The target is a putative pterin-4-alpha-carbinolamine dehydratase from Corynebacterium tapiri.

Target sequence: MPPRLRGMTAEDLGAFEEVDGLLVADFETTDFNQGVKFVVAIGEAADKADHHPDVLLAYNSVTVTLKSHDVDAITSRDHRMARTITELHSAL

Starting minibinder: QKEFKVKVIFPEEFEKLPKEKQEKEIERLAKKLKKYMKKGKIGKVEVIADNPELAKEFKKLLQ

This is the structural model for those sequences.
């Protein structure tokens, strides 16, 4: 498998990085309310894509973890979701 | 599988805030989360705090 299928730089993954077969991002937020707003936006995008991340909501951050559990690997669905979530954070 | 789970962590910095500010914040946050839980946008919320009293109070507010 060519490792270049994710192929682009970290910019294609937005704020995410690959760690142990997972895509992980730790998004900074200004307060818990912004974090809740962000989590709701993530959930709506996940429902549309039928692809749900694991989400950890903290006081000043939201940590998001992506993997396609049906194939136990990172897929193009994960890459698209990573970009979408990064954009959602930017629009907060 | 389609259940959207959210873990909520109250970090040590939050627990150092004045008690009245902590109480006001958790009430406001619980109200927001509860609204989305009723809409089905958030399926399960886990609460993690070093202070078990804070965790218990927040979980009660989510009821």
């Amino acid at each position: 498998m060519p490792p270049r299928l994710r192929g682009m730089t970290a910019e294609d993954l937005g704020a995410f990085e690959e760690v142990d077969g997972l895509l992980v991002a730790d998004f900074e937020t200004t307060d818990f309310n912004q974090g809740v707003k962000f989590v709701v936006a993530i959930g709506e995008a996940a429902d549309k894509a039928d692809h749900h991340p694991d989400v950890l909501l903290a006081y000043n951050s939201v940590t998001v973890t992506l993997k396609s559990h049906d194939v136990d690997a990172i897929t193009s669905r994960d890459h698209r979701m990573a970009r979408t979530i990064t954009e959602l954070h930017s629009a907060l | 599988q389609k259940e959207f789970k959210v873990k909520v962590i109250f970090p040590e910095e939050f627990e150092k805030l004045p008690k009245e500010k902590q109480e006001k914040e958790i009430e406001r946050l619980a109200k927001k989360l509860k609204k989305y839980m009723k809409k089905g946008k958030i399926g399960k919320v886990e609460v993690i705090a070093d202070n078990p009293e804070l965790a218990k109070e927040f979980k009660k507010l989510l009821q």

Every structure and outcome here is a computed prediction, and none comes from an experiment.

The first step puts glutamate in place of Ile9, in the binder's first strand, and the ranking is essentially unchanged. The starting design has no reliable placement on the target, whereas Glu9 lies against target Leu56 and Ala58 and forms a backbone hydrogen bond with Leu57. This suggests pairing between strands, but the starting design remains the incumbent.

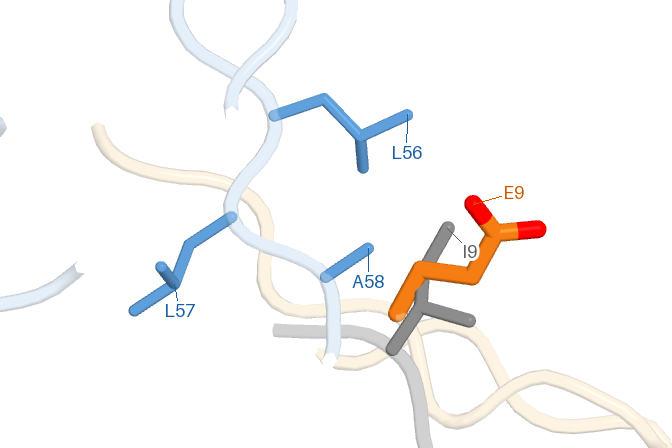
Glutamate in place of binder Ile9, beside target Leu56, Leu57 and Ala58, with the old side chain gray, the new one orange and target residues blue. Throughout, dashed lines are the polar contacts of just the one model drawn; the discussion ignores those that don't recur across predictions.

Next come leucine in place of Lys2, arginine in place of Lys7 and valine in place of Phe14, which together rank lower. The replacements span the binder's opening loop, first strand and first helix. Neither version docks convincingly, so no contact explains the loss.

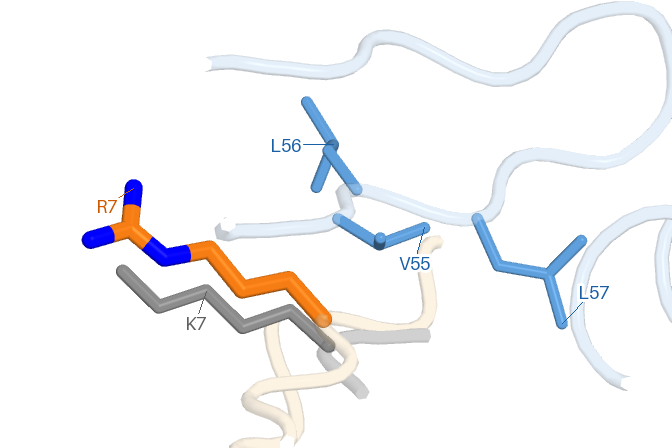
Arginine in place of binder Lys7, near target Val55, Leu56 and Leu57.

Tryptophan in place of Phe4, alanine in place of Val6 and phenylalanine in place of Leu17 give a predicted loss. Two loop side chains grow and a strand side chain shrinks, but the binder's position stays uncertain and none of the three can be singled out.

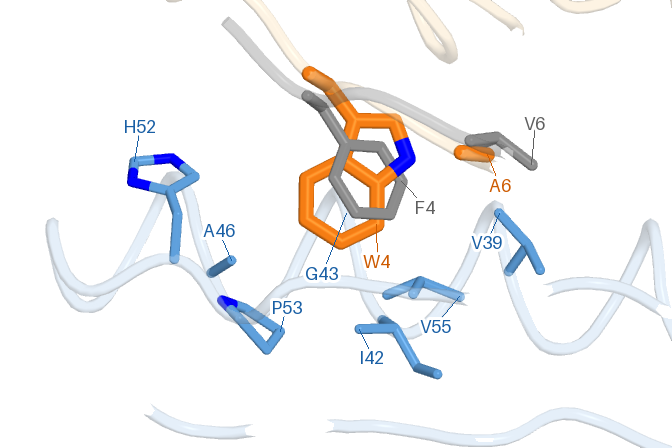
Tryptophan and alanine in place of binder Phe4 and Val6, with target residues including Val39, Gly43, Pro53 and Val55.

With serine in place of Val8, methionine in place of Leu17 and isoleucine in place of Arg28, the design ranks lower. Serine generally favors a strand less than valine does, which may contribute, though there is no dependable interface to inspect.

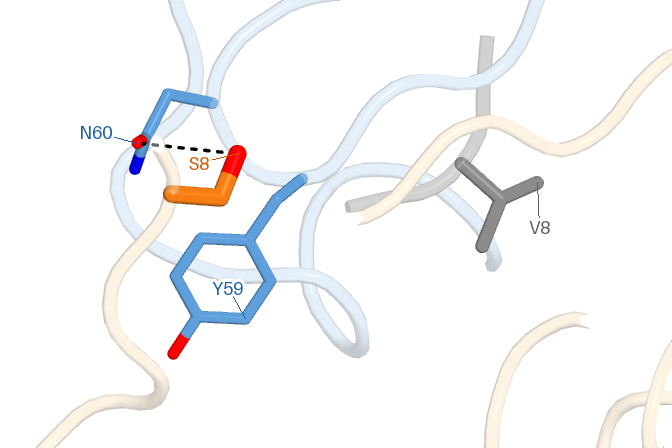
Serine in place of binder Val8, near target Tyr59 and Asn60, with the old binder superimposed on the new pose.

Leucine in place of Phe4 leaves the ranking about level. This loop position, previously without a defined partner, now rests on target Val39, Gly43, Pro53 and Val55. The patch is nonpolar, and glycine's lack of a side chain leaves room on the target helix, so leucine is a plausible fit. The replacement is not adopted at this step.

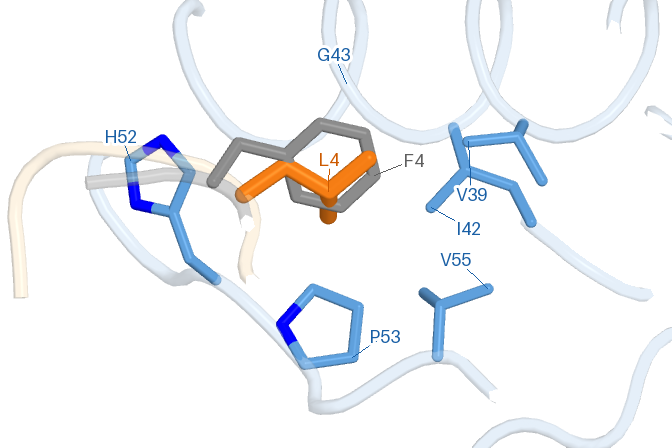
Leucine in place of binder Phe4, among target Val39, Ile42, Gly43, His52, Pro53 and Val55.

Leucine in place of Phe14 makes no appreciable difference. The binder's first helix gives up an aromatic ring for a smaller hydrophobic group, and the complex is unresolved with either.

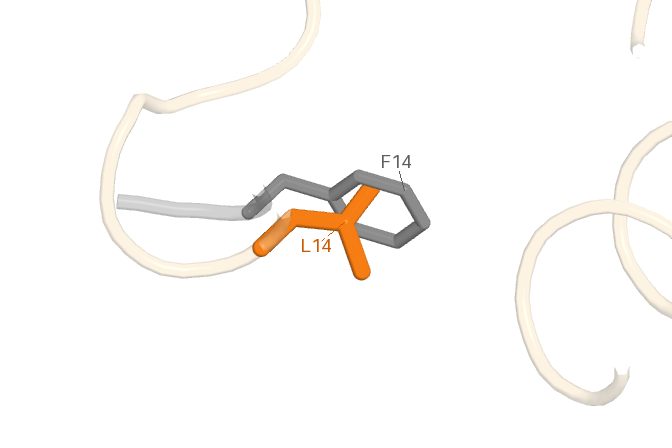
Leucine in place of binder Phe14, with the old binder overlaid on the new pose and no target residue near enough to draw.

A step with lysine in place of Leu33, in the binder's second helix, brings a predicted loss. A charge at a hydrophobic position could disturb the binder's own packing, but no trustworthy contacts support that inference.

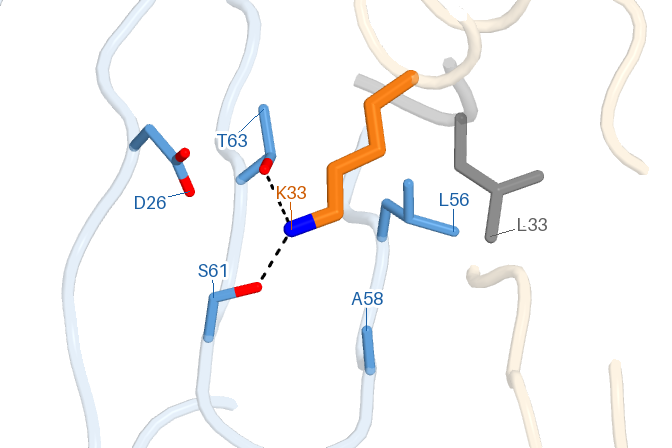
Lysine in place of binder Leu33, with target Asp26, Leu56, Ala58, Ser61 and Thr63 and the old binder overlaid on the new pose.

Threonine in place of Gln1 ranks about the same. One polar residue succeeds another at the tip of the chain, and the binder still finds no settled site.

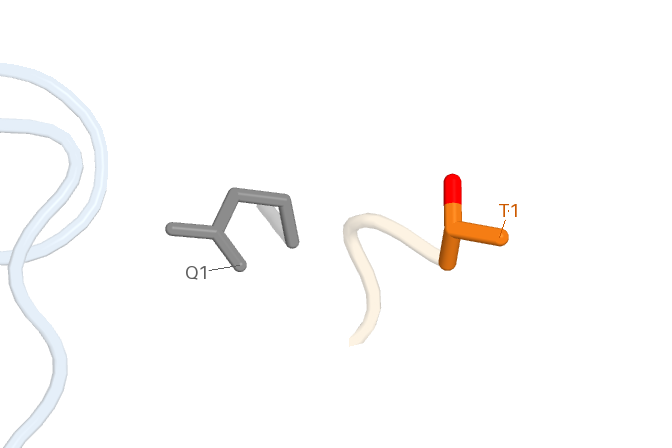
Threonine in place of binder Gln1, with the old binder superimposed on the new pose and no target residue within drawing range.

Leucine in place of Phe4, leucine in place of Lys7 and serine in place of Lys32 produce a large predicted gain. The binder now has a defined position. Leu4 sits on target Val39, Gly43 and Pro53. Leu7 lies against target Leu56 and makes backbone hydrogen bonds with Val55 and Leu57, pairing the binder's strand with the target's. Ser32, in the binder's second helix, only grazes target Val36.

Those hydrogen bonds need no particular side chain, but leucine probably suits the neighboring Leu56 better than a charged lysine. Since Leu4 alone made no difference, one or both of the other replacements appear necessary, although their shares cannot be separated. All three are carried forward in the new incumbent.

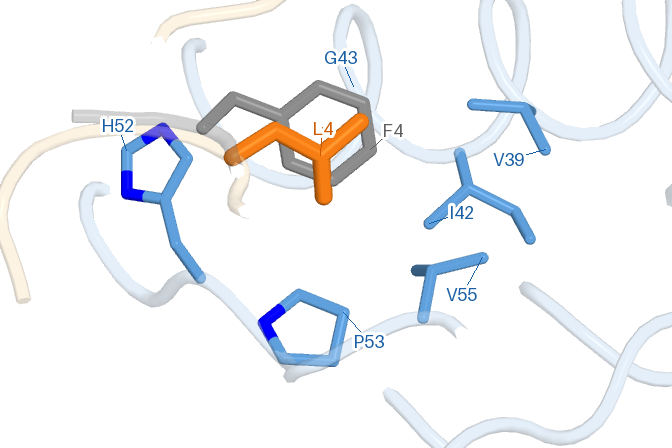
Leucine in place of binder Phe4, shown with target Val39, Ile42, Gly43, His52, Pro53 and Val55.

Methionine in place of Leu4 ranks far lower. It keeps leucine's contacts with target Val39, Gly43 and Pro53 and also reaches Ile42 and Val55. Farther away, binder Pro11 meets target Tyr59, but binder Leu17 and Glu25 leave that ring, and binder Phe14 loses target Phe32. The longer side chain may seat the binder differently, adding local contact at the expense of the other end of the interface.

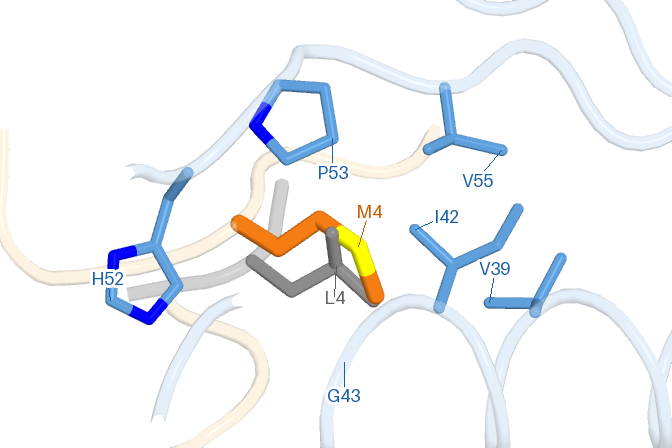
Methionine in place of binder Leu4, surrounded by target Val39, Ile42, Gly43, His52, Pro53 and Val55.

A large predicted loss follows tryptophan in place of Phe14. In the incumbent, this binder residue touches both Phe32 and Tyr59 of the target, while the variant has no reliable docking at all. The double ring is probably too bulky for the space beside those two aromatics.

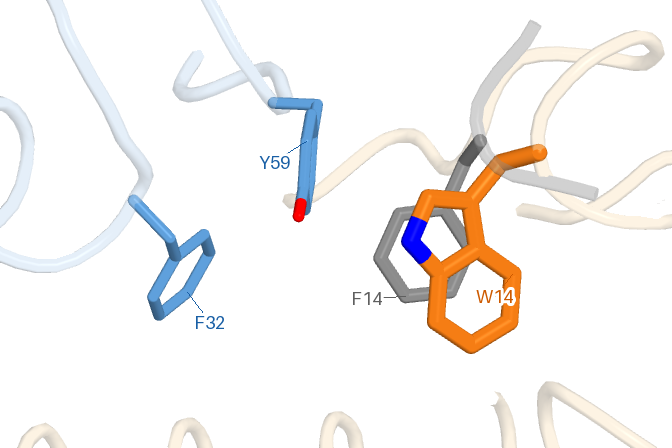
Tryptophan in place of binder Phe14, next to target Phe32 and Tyr59.

Tyrosine in place of Leu4, valine in place of Leu29 and valine in place of Ser32 rank much lower. Binder Leu4 had covered the patch around target Gly43, Leu29 had rested on target Phe32, and Ser32 had brushed target Val36, but the complex is now uncertain. Tyrosine may crowd the patch, and valine is less suited to a helix than leucine, yet the loss belongs to the set as a whole.

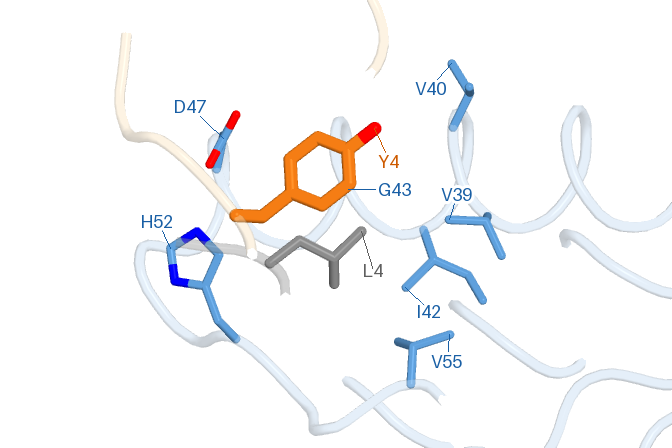
Tyrosine in place of binder Leu4, with target residues including Val39, Val40, Gly43, Asp47 and Val55.

Leucine in place of Lys2, isoleucine in place of Val8 and tyrosine in place of Phe10 cause a steep predicted loss. The binder shifts. Where Lys2 had only skimmed target His52, Leu2 occupies target Val39, Gly43, Pro53 and Val55, and binder Leu4 loses Gly43 and Pro53. Binder positions 8 and 10, formerly on target Leu57 and Phe32 respectively, keep no steady contact, and Leu7 loses its backbone bond to target Val55.

New contacts from binder Glu25 and Leu29 to target Tyr59, and from binder Ser32 to target Asn33, do not compensate. A second leucine may compete for the patch and pull the strand out of register, though its effect is not isolated.

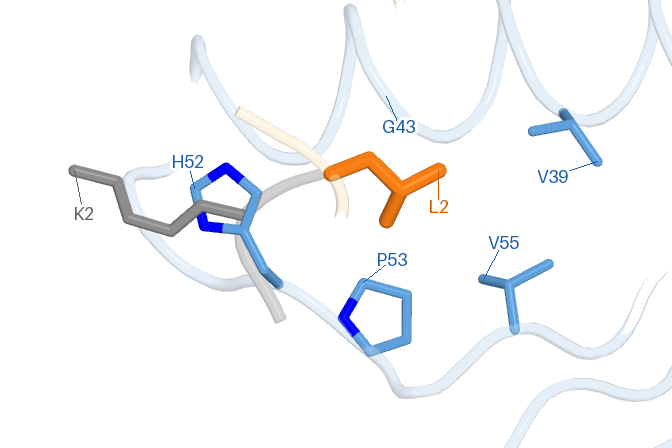
Leucine in place of binder Lys2, near target Val39, Gly43, His52, Pro53 and Val55, with the old binder overlaid on the new pose.

Glutamate in place of Pro11 ranks higher and is kept in the new incumbent. In this loop just past the binder's first strand, proline had no steady target contact, and glutamate makes only a glancing one with target Ala58. That hardly accounts for the gain, which might instead reflect a less constrained backbone.

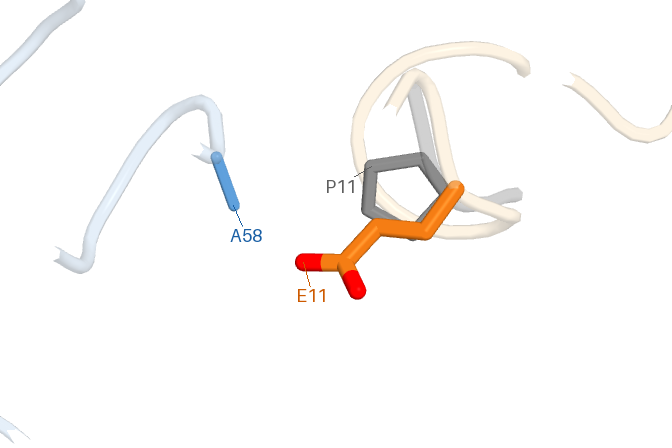
Glutamate in place of binder Pro11, beside target Ala58.

Glycine in place of Glu3, glutamate in place of Ile9 and leucine in place of Phe14 come out roughly even with the incumbent. Binder position 3 trades a faint contact with target His52 for a hydrogen bond from its backbone to Asp47. Glu9 keeps the backbone bond to target Leu57 but loses isoleucine's packing on Leu56 and Ala58. Leu14 leaves target Phe32 and only grazes Tyr59.

Elsewhere, binder Val6 gains target Val39, Val8 moves from target Leu57 to Phe32, Phe10 moves from target Phe32 to Tyr59, and Leu17 loses target Tyr59. These exchanges may roughly cancel, and none of the replacements is kept.

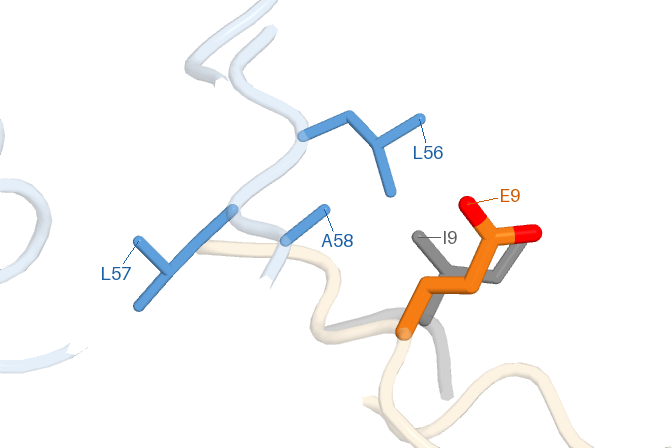
Glutamate in place of binder Ile9, alongside target Leu56, Leu57 and Ala58.

On its own, glutamate in place of Ile9 ranks far below the incumbent. Isoleucine had lain on target Leu56 and Ala58 while its backbone bonded to Leu57, and with glutamate the binder has no credible placement. A charge seems a poor match for that nonpolar surface, but the cost depends on context. The same replacement was neutral in the starting design, which had no established interface to lose, and was tolerated alongside Gly3 and Leu14, where the contacts rearranged.

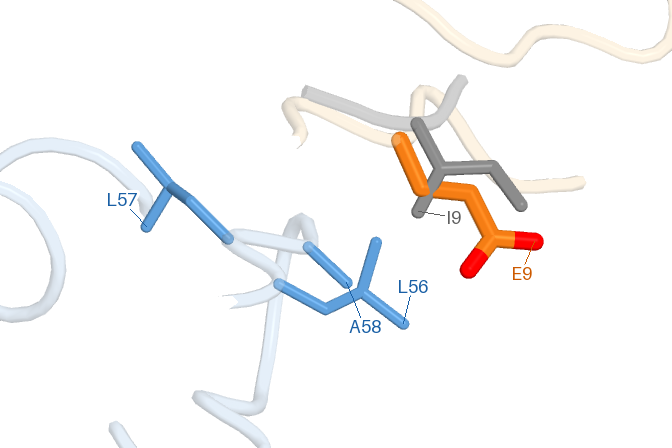
Glutamate in place of binder Ile9, shown against target Leu56, Leu57 and Ala58.

The best design overall carries Leu4, Leu7, Glu11 and Ser32. It ranks far above the start and has a confidently predicted interface.

Its sequence is: QKELKVLVIFEEEFEKLPKEKQEKEIERLAKSLKKYMKKGKIGKVEVIADNPELAKEFKKLLQ

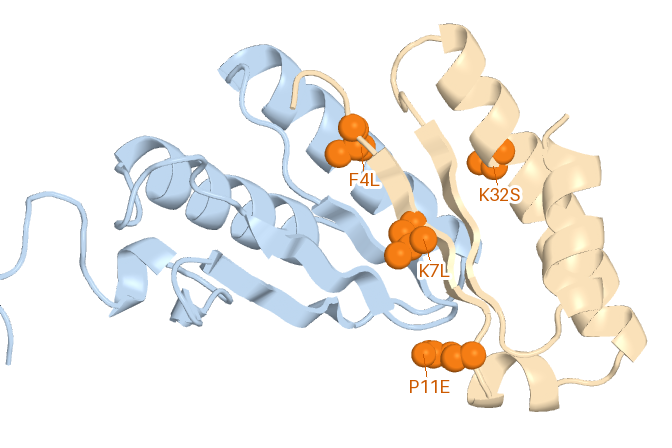
The whole complex, with the target pale blue, the binder pale orange and the side chains that differ from the start as orange spheres.

The predictions favor a binder that pairs a strand with target Val55 through Leu57 and surrounds that pairing with hydrophobic side chains. Binder Leu7 and Ile9 supply the backbone hydrogen bonds and cover target Leu56, with Ile9 also on Ala58, while binder Val6 and Val8 rest on target Leu57. At one end, the target's Val39, Gly43 and Pro53 patch is best served by leucine at binder position 4. At the other, target Phe32 takes binder Phe10, Phe14 and Leu29, and target Tyr59 takes binder Phe14, Leu17 and Glu25.

Around this core, binder Tyr36 covers target Val36 and Val40, and binder Lys2 and Lys41 form salt bridges with target Asp50 and Glu44 respectively, though none of these three is tested alone. Glutamate is preferred to proline at binder position 11. The predictions argue against methionine at position 4, tryptophan at 14 and a lone change to glutamate at 9. More tentatively, they discourage tyrosine at 4 and a competing leucine at 2. They favor side chains that keep the strand in register and both ends of the interface seated together.